Engineer: Which surface of the tail collar domain from Rivihabitans pingtungensis does this nanobody cover?

The target is MEAFIGTIMPWAGNYVPQGWLACDGATYSFMQQSQFQALYAVIGNTYGGSSAAQTFAVPDLRGRVPMGAGNALRPGTVTTLSVGAGTTQLPALAVNYIICYNGLFPMRDD

The starting nanobody is EVQLQESGGGLVQAGGSLRLSCAASGSRRFIIPKGWYRQAPGKQREVVAVIFHDGMIFYVDSVKGRFTISRDNAKNTVYLQMNSLKPEDTAVYYCNVITARRRFGLEWGKGTLVTVSS

The two are predicted to dock like this:
């Protein structure tokens, strides 16, 4: 599967495909694990880690609903949504989410 | 396709200096980060220094203070100034431009040999 590095998608397969990582909040060293340097260049420390420690994190989407970011909610913000009073339940189906670390580099057109 | 050419290696006495160069040509699919890596016989390839598109620079601890990475974007070239060389720095040095293409780290160029004698 050829995707832009940094693409997040739902995934129903039994294993994470080569070139992708689970969106489980894990931290990686972009100096010791050089295969992730391109992903770091795309997402930086938006979802965690520290450039001083030479690390970054992927998003943690376990038990969370991704939502559109904007000025009110910046990328990487973890928040909760209130629905109804107290015990409102919404039907949901858990699927895995994955992020591409090996694919097309998203070039800027200048 | 991107073509990388390393140069500047050689034999030097401990305490000496070398300056490595890496010129990139071809497709503009390489970008950032640009980096230097090295592999000693029988050892895994390790990162030495990396410079990102925003100018941030990172070094492996064993070379901090001795090695300096720099770049010339007009010439599409990255450099590694290696000072106070030690026999432990003996390795084949590779440059790399990390791309999104695939097969990272499996298809390196020939590199440039640096040998540091005691």
């Amino acid at each position: 599967m050829e995707a832009f590095i940094g693409t997040i998608m739902p995934w129903a397969g039994n294993y994470v495909p080569q070139g992708w990582l689970a969106c489980d909040g894990a931290t990686y060293s972009f100096m010791q694990q050089s295969q992730f340097q391109a992903l770091y260049a795309v997402i930086g420390n938006t979802y965690g880690g520290s450039s001083a420690a030479q690390t970054f994190a992927v998003p943690d989407l376990r038990g969370r609903v991704p939502m559109g970011a904007g000025n009110a909610l910046r990328p990487g913000t973890v928040t909760t949504l209130s629905v109804g009073a107290g015990t409102t339940q919404l039907p949901a189906l858990a699927v895995n989410y994955i992020i591409c670390y090996n694919g097309l580099f998203p070039m800027r057109d200048d | 396709e991107v073509q990388l050419q390393e140069s500047g290696g050689g034999l030097v006495q401990a305490g000496g200096s070398l300056r490595l160069s890496c010129a990139a040509s071809g497709s503009r699919r390489f970008i950032i980060p640009k980096g230097w890596y090295r592999q000693a016989p029988g050892k895994q390839r390790e990162v030495v220094a990396v410079i990102f598109h925003d100018g941030m620079i990172f070094y492996v601890d064993s070379v901090k203070g001795r090695f300096t990475i720099s770049r010339d974007n007009a010439k599409n070239t990255v450099y590694l100034q290696m000072n106070s060389l030690k026999p432990e720095d003996t390795a084949v040095y590779y440059c790399n431009v990390i791309t999104a293409r695939r097969r990272f780290g499996l298809e390196w160029g020939k590199g440039t040999l640096v040998t540091v004698s005691s």

Analyst: It covers a helical stretch that includes the target's Gln37, Ala38, Tyr40 and Ala41. Target loops add Phe30 and Met31, met mainly by the binder's CDR2, and Phe105 and Met107, met by CDR1 and CDR3. Numbering is sequential along each chain, not an antibody scheme. However plausible they look, the structures and binding effects are all computed, not measured.

Engineer: The first round pairs Pro33Asn in CDR1 with Tyr59Leu in CDR2. What happens?

Analyst: The pair ranks worse. Binder Pro33 rests against target Gln37, while Tyr59 only grazes target Met31 and Gln54. The variant has no reliable pose, so neither change can be singled out.

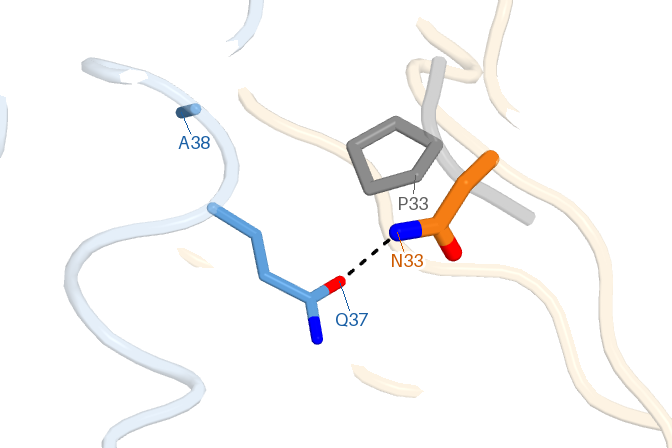
Pro33Asn near target Gln37 and Ala38, with the old side chain gray, the new one orange and target residues blue. In every panel, a dashed line is a polar contact in that particular model; the discussion ignores those that don't recur across predictions.

Engineer: What about His53Ser in CDR2 with Ala100Tyr in CDR3?

Analyst: They are predicted to impair binding. Binder His53 skims target Ala41, and Ala100 sits against target Phe105. Tyrosine might crowd that spot, but with paired changes and an uncertain pose, that is conjecture.

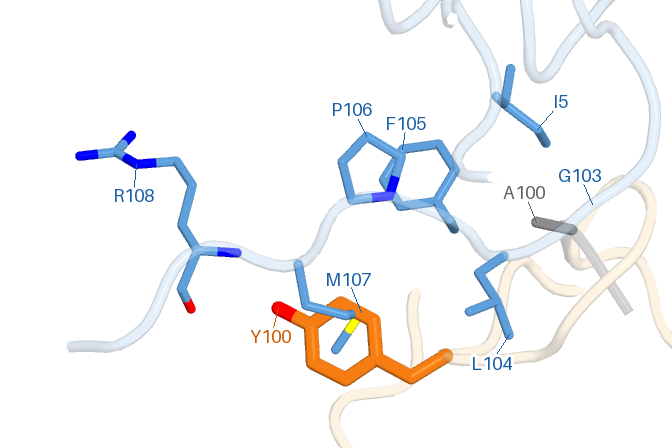
Ala100Tyr overlaid on the earlier pose, near target Phe105, Pro106 and Met107.

Engineer: And Arg103Leu, in CDR3?

Analyst: It is predicted to be tolerated, without gain. The arginine only brushes target Asn102, and leucine finds no lasting partner. Binder Phe104 also loses target Gln35 and Asn102, apparently at little cost. The starting design remains the current lead.

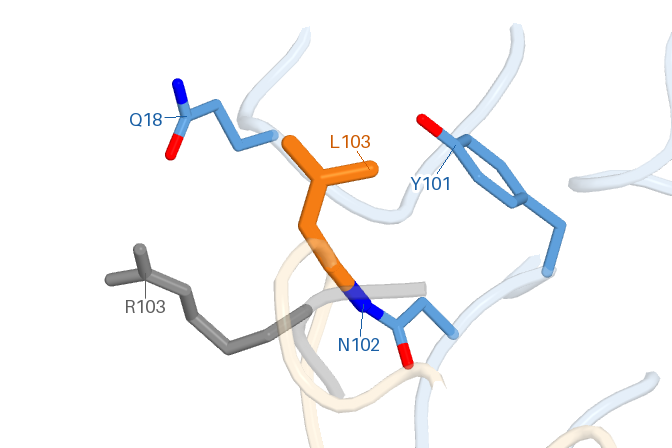
Arg103Leu with target Gln18, Tyr101 and Asn102.

Engineer: How does Phe52Leu in CDR2 fare?

Analyst: The modelled interaction gets weaker. The binder's ring lies against target Phe30, Tyr40 and Ala41, and with leucine no dependable pose emerges. Leucine is hydrophobic too, so the site probably needs the ring's broad, flat face.

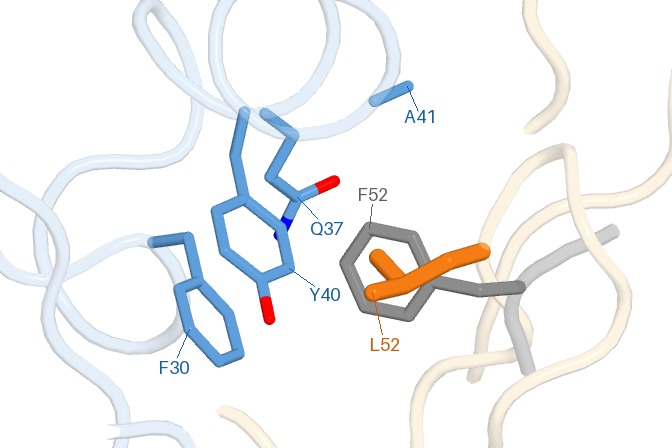
Phe52Leu among target Phe30, Gln37, Tyr40 and Ala41.

Engineer: What does Arg28Lys do in CDR1?

Analyst: The ranking hardly moves, and the change is not kept. Arginine just reaches target Met107, while lysine keeps the charge but makes no consistent contact. Binder Ile98 picks up target Phe105 and binder Phe104 picks up target Ala38, with no evident benefit.

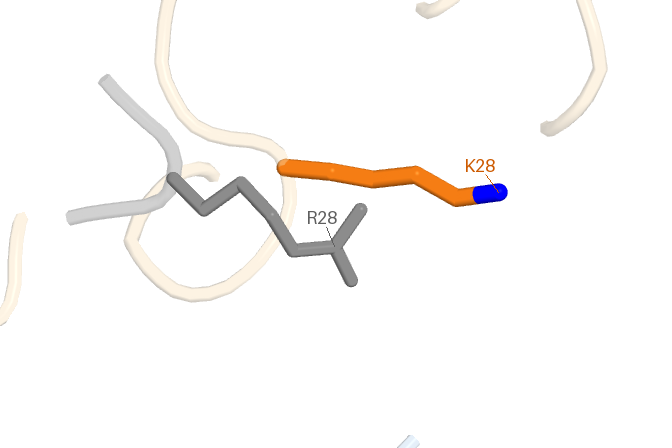
Arg28Lys with the old binder overlaid on the new pose and no target residue close enough to draw.

Engineer: What about Pro33Arg on its own?

Analyst: It is expected to reduce affinity. A compact ring against target Gln37 gives way to a long, charged chain, and the pose becomes uncertain. Arginine may fit poorly so close to the helix.

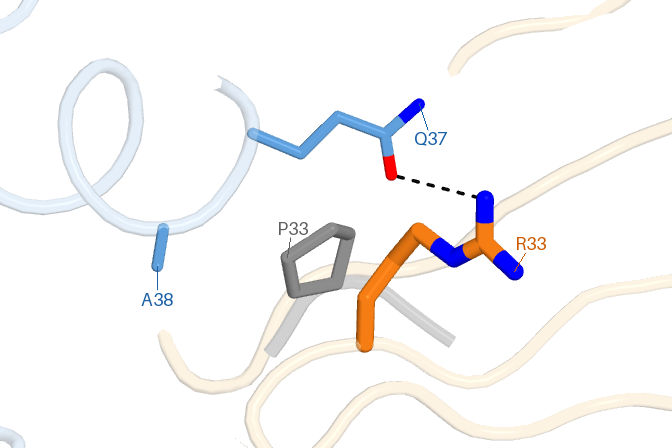
Pro33Arg beside target Gln37 and Ala38.

Engineer: And Pro33Thr together with Val50Phe in CDR2?

Analyst: Predicted binding stays about level, so neither is carried forward. Threonine keeps the packing on target Gln37 and hydrogen-bonds to it, while binder Phe50 adds target Phe30 to valine's partners, Met31 and Gln37. Binder Ile32 also gains target Ala38, and binder Met56 gains target Tyr40. Extra contacts need not improve a prediction, though one change could be masking the other.

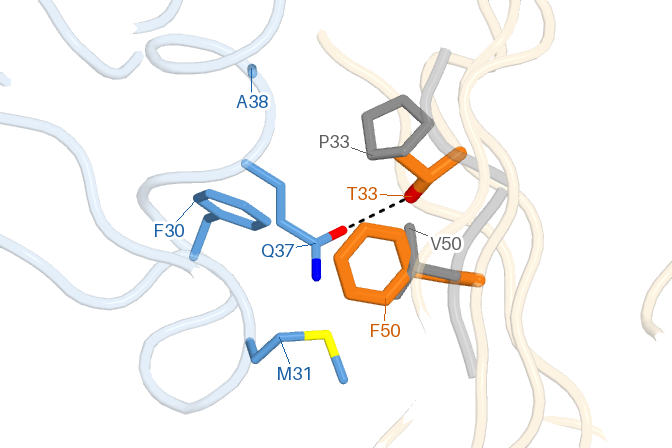
Val50Phe and Pro33Thr with target Phe30, Met31, Gln37 and Ala38.

Engineer: How does Met56Glu in CDR2 come out?

Analyst: It ranks better and becomes the current lead. Methionine scarcely reaches target Ser51, whereas glutamate hydrogen-bonds to target Tyr40. A carboxylate is a good acceptor for a tyrosine hydroxyl, which plausibly explains the gain. Elsewhere, binder Phe30 now meets target Met107.

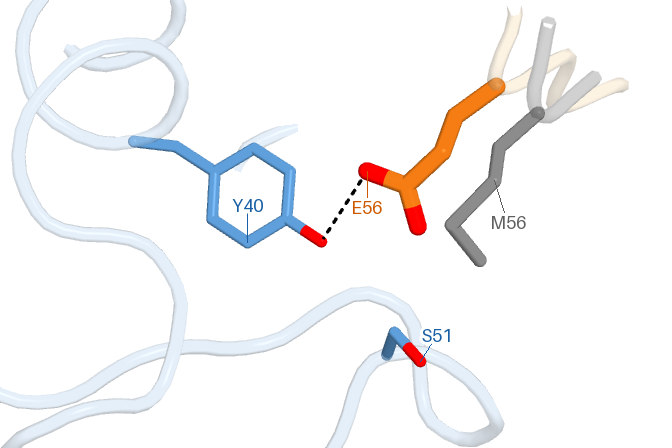
Met56Glu near target Tyr40 and Ser51.

Engineer: What does His53Tyr do on that background?

Analyst: It is predicted to be damaging. In the current lead, binder His53 contacts target Ala41 and Arg108, with a hydrogen bond to the arginine. Tyrosine instead lies against target Val42 and Pro106 and makes a backbone-to-backbone hydrogen bond with target Ala41. In this setting, those seem not to repay the loss of Arg108.

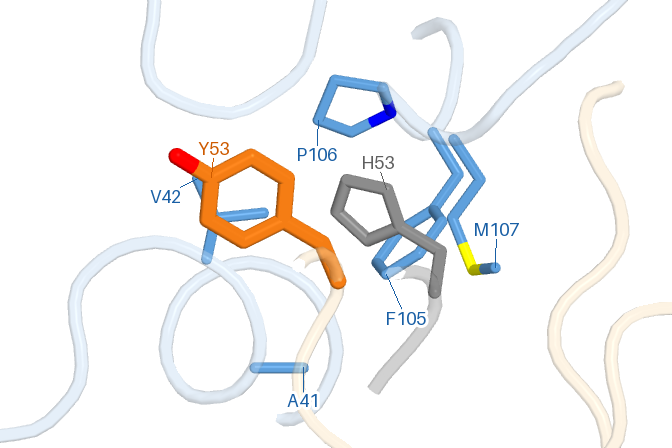
His53Tyr near target Ala41, Val42 and Pro106, with the old binder overlaid on the new pose.

Engineer: And Pro33Val?

Analyst: Valine is expected to enhance affinity, and it joins Glu56 in the current lead. Proline by now has only a glancing contact with target Gln37, and valine packs against it, perhaps because a short, branched side chain fills the gap. Binder Phe58 also gains target Tyr40. The gain comes despite binder Val50 losing target Gln37, and binder framework Tyr37 losing both target Ser34 and its hydrogen bond to Gln37.

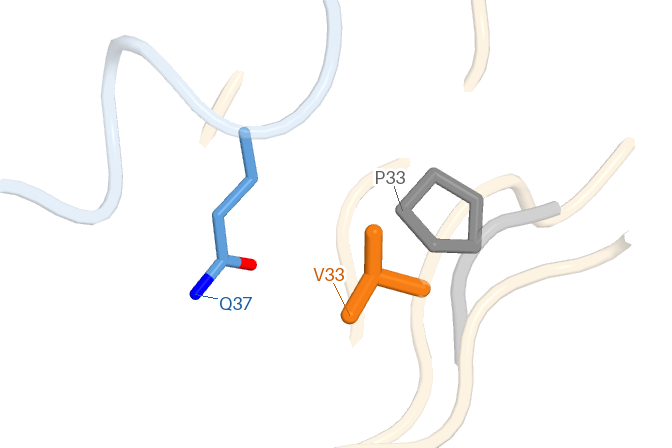
Pro33Val beside target Gln37.

Engineer: What comes of Ala100Phe?

Analyst: It ranks worse than the current lead. Alanine and phenylalanine both touch target Phe105, so the contacts don't explain the drop. Together with the earlier tyrosine variant, it suggests little room for a ring.

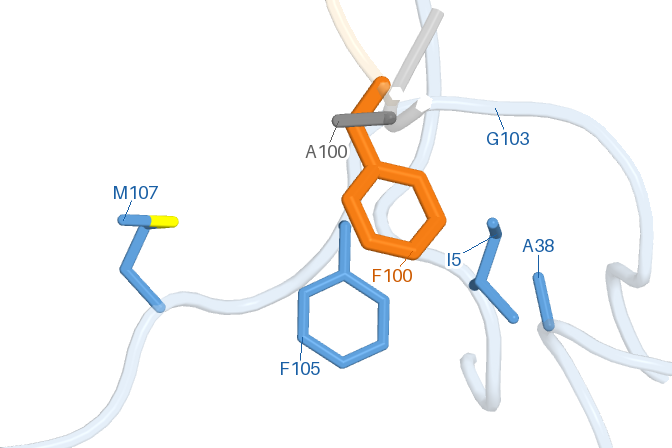
Ala100Phe near target Ile5, Phe105 and Met107.

Engineer: The next round combines Ile32Leu in CDR1 with Phe52Met. What is the result?

Analyst: The modelled interaction gets much weaker. Binder Ile32 bridges target Ala38 and Phe105, but leucine retains only Phe105. Binder Met52 keeps target Phe30 and Tyr40 but lacks the ring's contacts with Gln37 and Ala41. Both changes give up contact with the helix, and their shares of the loss can't be separated.

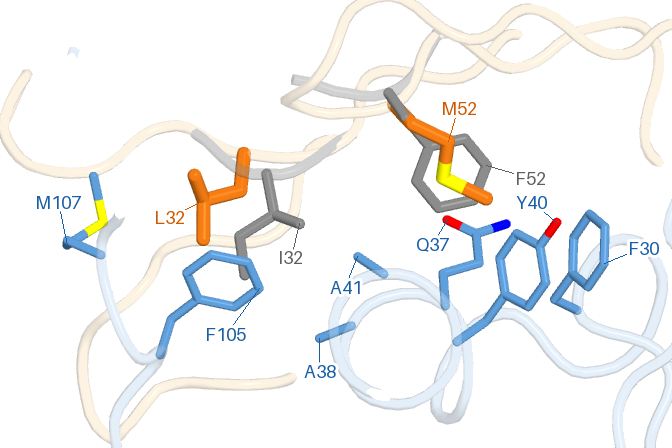
Phe52Met and Ile32Leu with target Phe30, Gln37, Ala38, Tyr40, Ala41 and Phe105.

Engineer: What about Val33Arg?

Analyst: It is predicted to impair binding. Arginine touches target Gln37, as valine does, and adds a hydrogen bond. Binder Tyr37 also hydrogen-bonds to target Ser34, and binder Arg103 forms a salt bridge with target Glu2. None of that explains a loss, but confining a flexible, charged chain may cost more than it returns, in keeping with Pro33Arg.

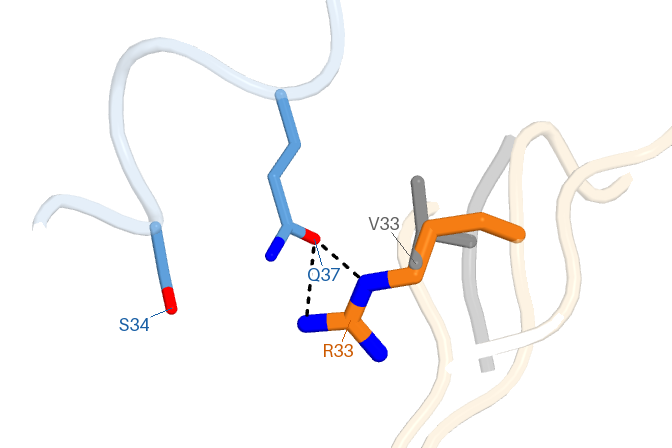
Val33Arg with target Ser34 and Gln37.

Engineer: How does Phe58Val in CDR2 compare?

Analyst: It ranks far worse. The binder's ring spans target Phe30, Met31, Tyr40 and Ser51. Valine keeps Phe30 and Met31 and picks up Gln54, but loses Tyr40 and Ser51. Although binder Glu56 now packs against target Tyr40, that apparently cannot replace a broad aromatic surface.

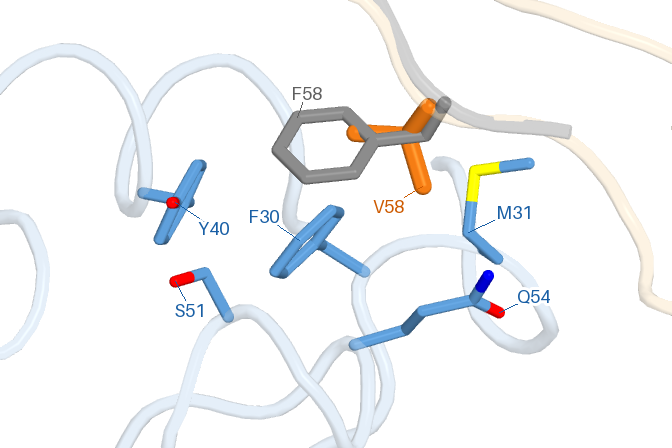
Phe58Val among target Phe30, Met31, Tyr40, Ser51 and Gln54.

Engineer: And Ile32Tyr?

Analyst: This change is expected to reduce affinity. Like leucine, tyrosine keeps target Phe105 but loses Ala38, and binder Val33 comes away from target Gln37. Binder Tyr37 regains its hydrogen bond to Gln37 and binder Ile98 touches target Ala38, seemingly without compensating. Isoleucine's shape may be what lets it reach both helix and loop.

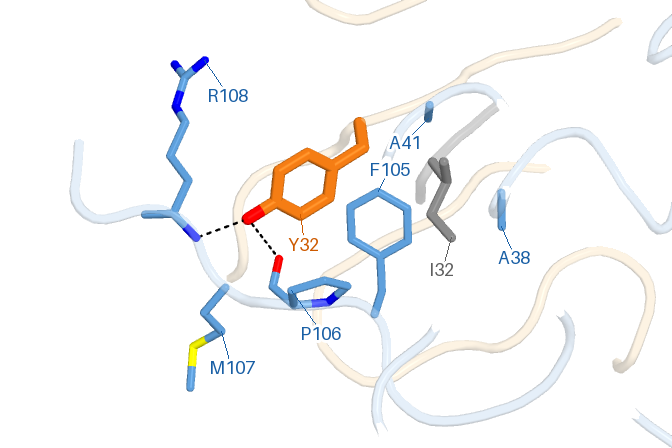
Ile32Tyr near target Ala38, Ala41, Phe105 and Met107.

Engineer: What happens with Phe52Pro?

Analyst: It is predicted to be severely damaging. The ring that covers target Phe30, Gln37, Tyr40 and Ala41 is gone, and no trustworthy pose remains. Proline may also strain the binder's backbone, but losing the aromatic face is what every replacement here shares.

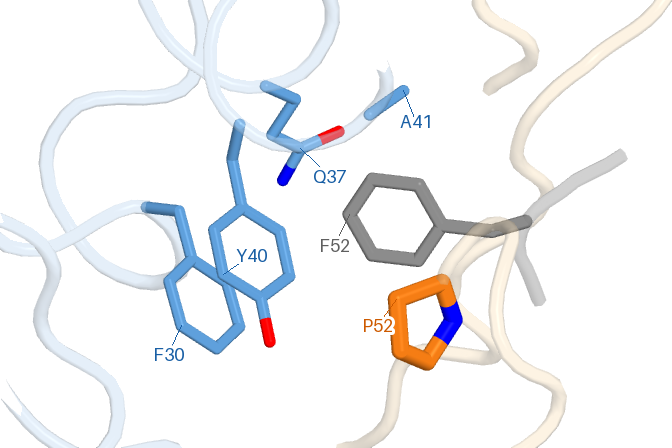
Phe52Pro with target Phe30, Gln37, Tyr40 and Ala41.

Engineer: What about His53Tyr together with Phe104Leu in CDR3?

Analyst: The pair is predicted to improve binding and becomes the current lead. Neither old side chain has a persistent target contact at this stage. Binder Tyr53 now rests on target Phe105, while binder Leu104 nestles against target Ile5, Ala38 and Asn102, with a backbone hydrogen bond to Asn102. Binder Arg103 also packs against target Glu2 and forms a salt bridge with it.

Leucine may fit where the rigid ring does not, but it is never tried alone. Nor does the earlier His53Tyr result settle the credit, since that background has Pro33 and a histidine engaged with target Arg108.

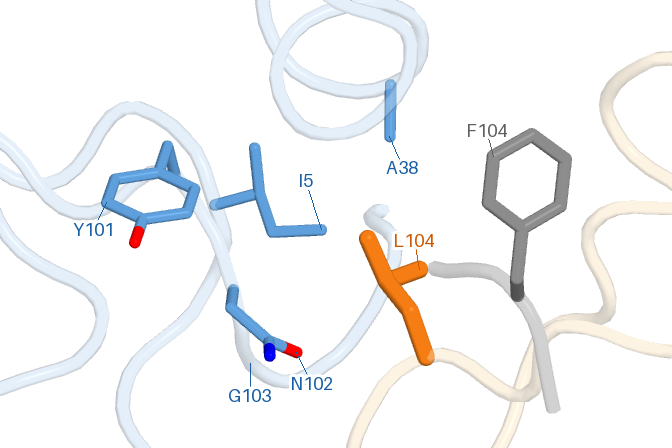
Phe104Leu near target Ile5, Ala38 and Asn102, with the old binder overlaid on the new pose.

Engineer: Which design is best overall?

Analyst: The one carrying Pro33Val, His53Tyr, Met56Glu and Phe104Leu. It ranks far better than the start, and its interface is predicted with confidence.

Its sequence is EVQLQESGGGLVQAGGSLRLSCAASGSRRFIIVKGWYRQAPGKQREVVAVIFYDGEIFYVDSVKGRFTISRDNAKNTVYLQMNSLKPEDTAVYYCNVITARRRLGLEWGKGTLVTVSS

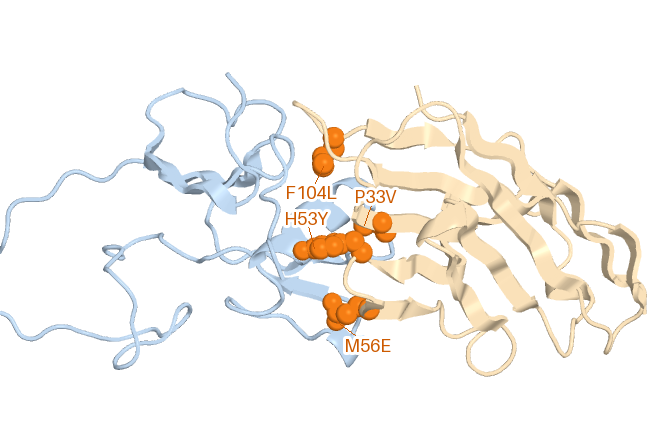
The final complex, with the target pale blue, the binder pale orange and the side chains that differ from the start as orange spheres.

Engineer: So what does this target want from a binder?

Analyst: The predictions favor aromatic rings at binder positions 52 and 58, covering target Phe30 and Tyr40, with binder Val47 and Val50 against target Met31. They favor isoleucine at binder position 32 to span target Ala38 and Phe105, a compact valine at 33 against target Gln37, and glutamate at 56 to accept a hydrogen bond from target Tyr40. Binder Tyr53 on target Phe105 and binder Leu104 by target Ile5 and Asn102 are favored as a pair.

On the binder, they argue against giving up the ring at 52 or 58, placing arginine at 33, or adding a ring at 32 or 100. Overall, they favor closely fitted hydrophobic side chains over the helix and its neighboring loops, with polar groups added only where they suit that fit.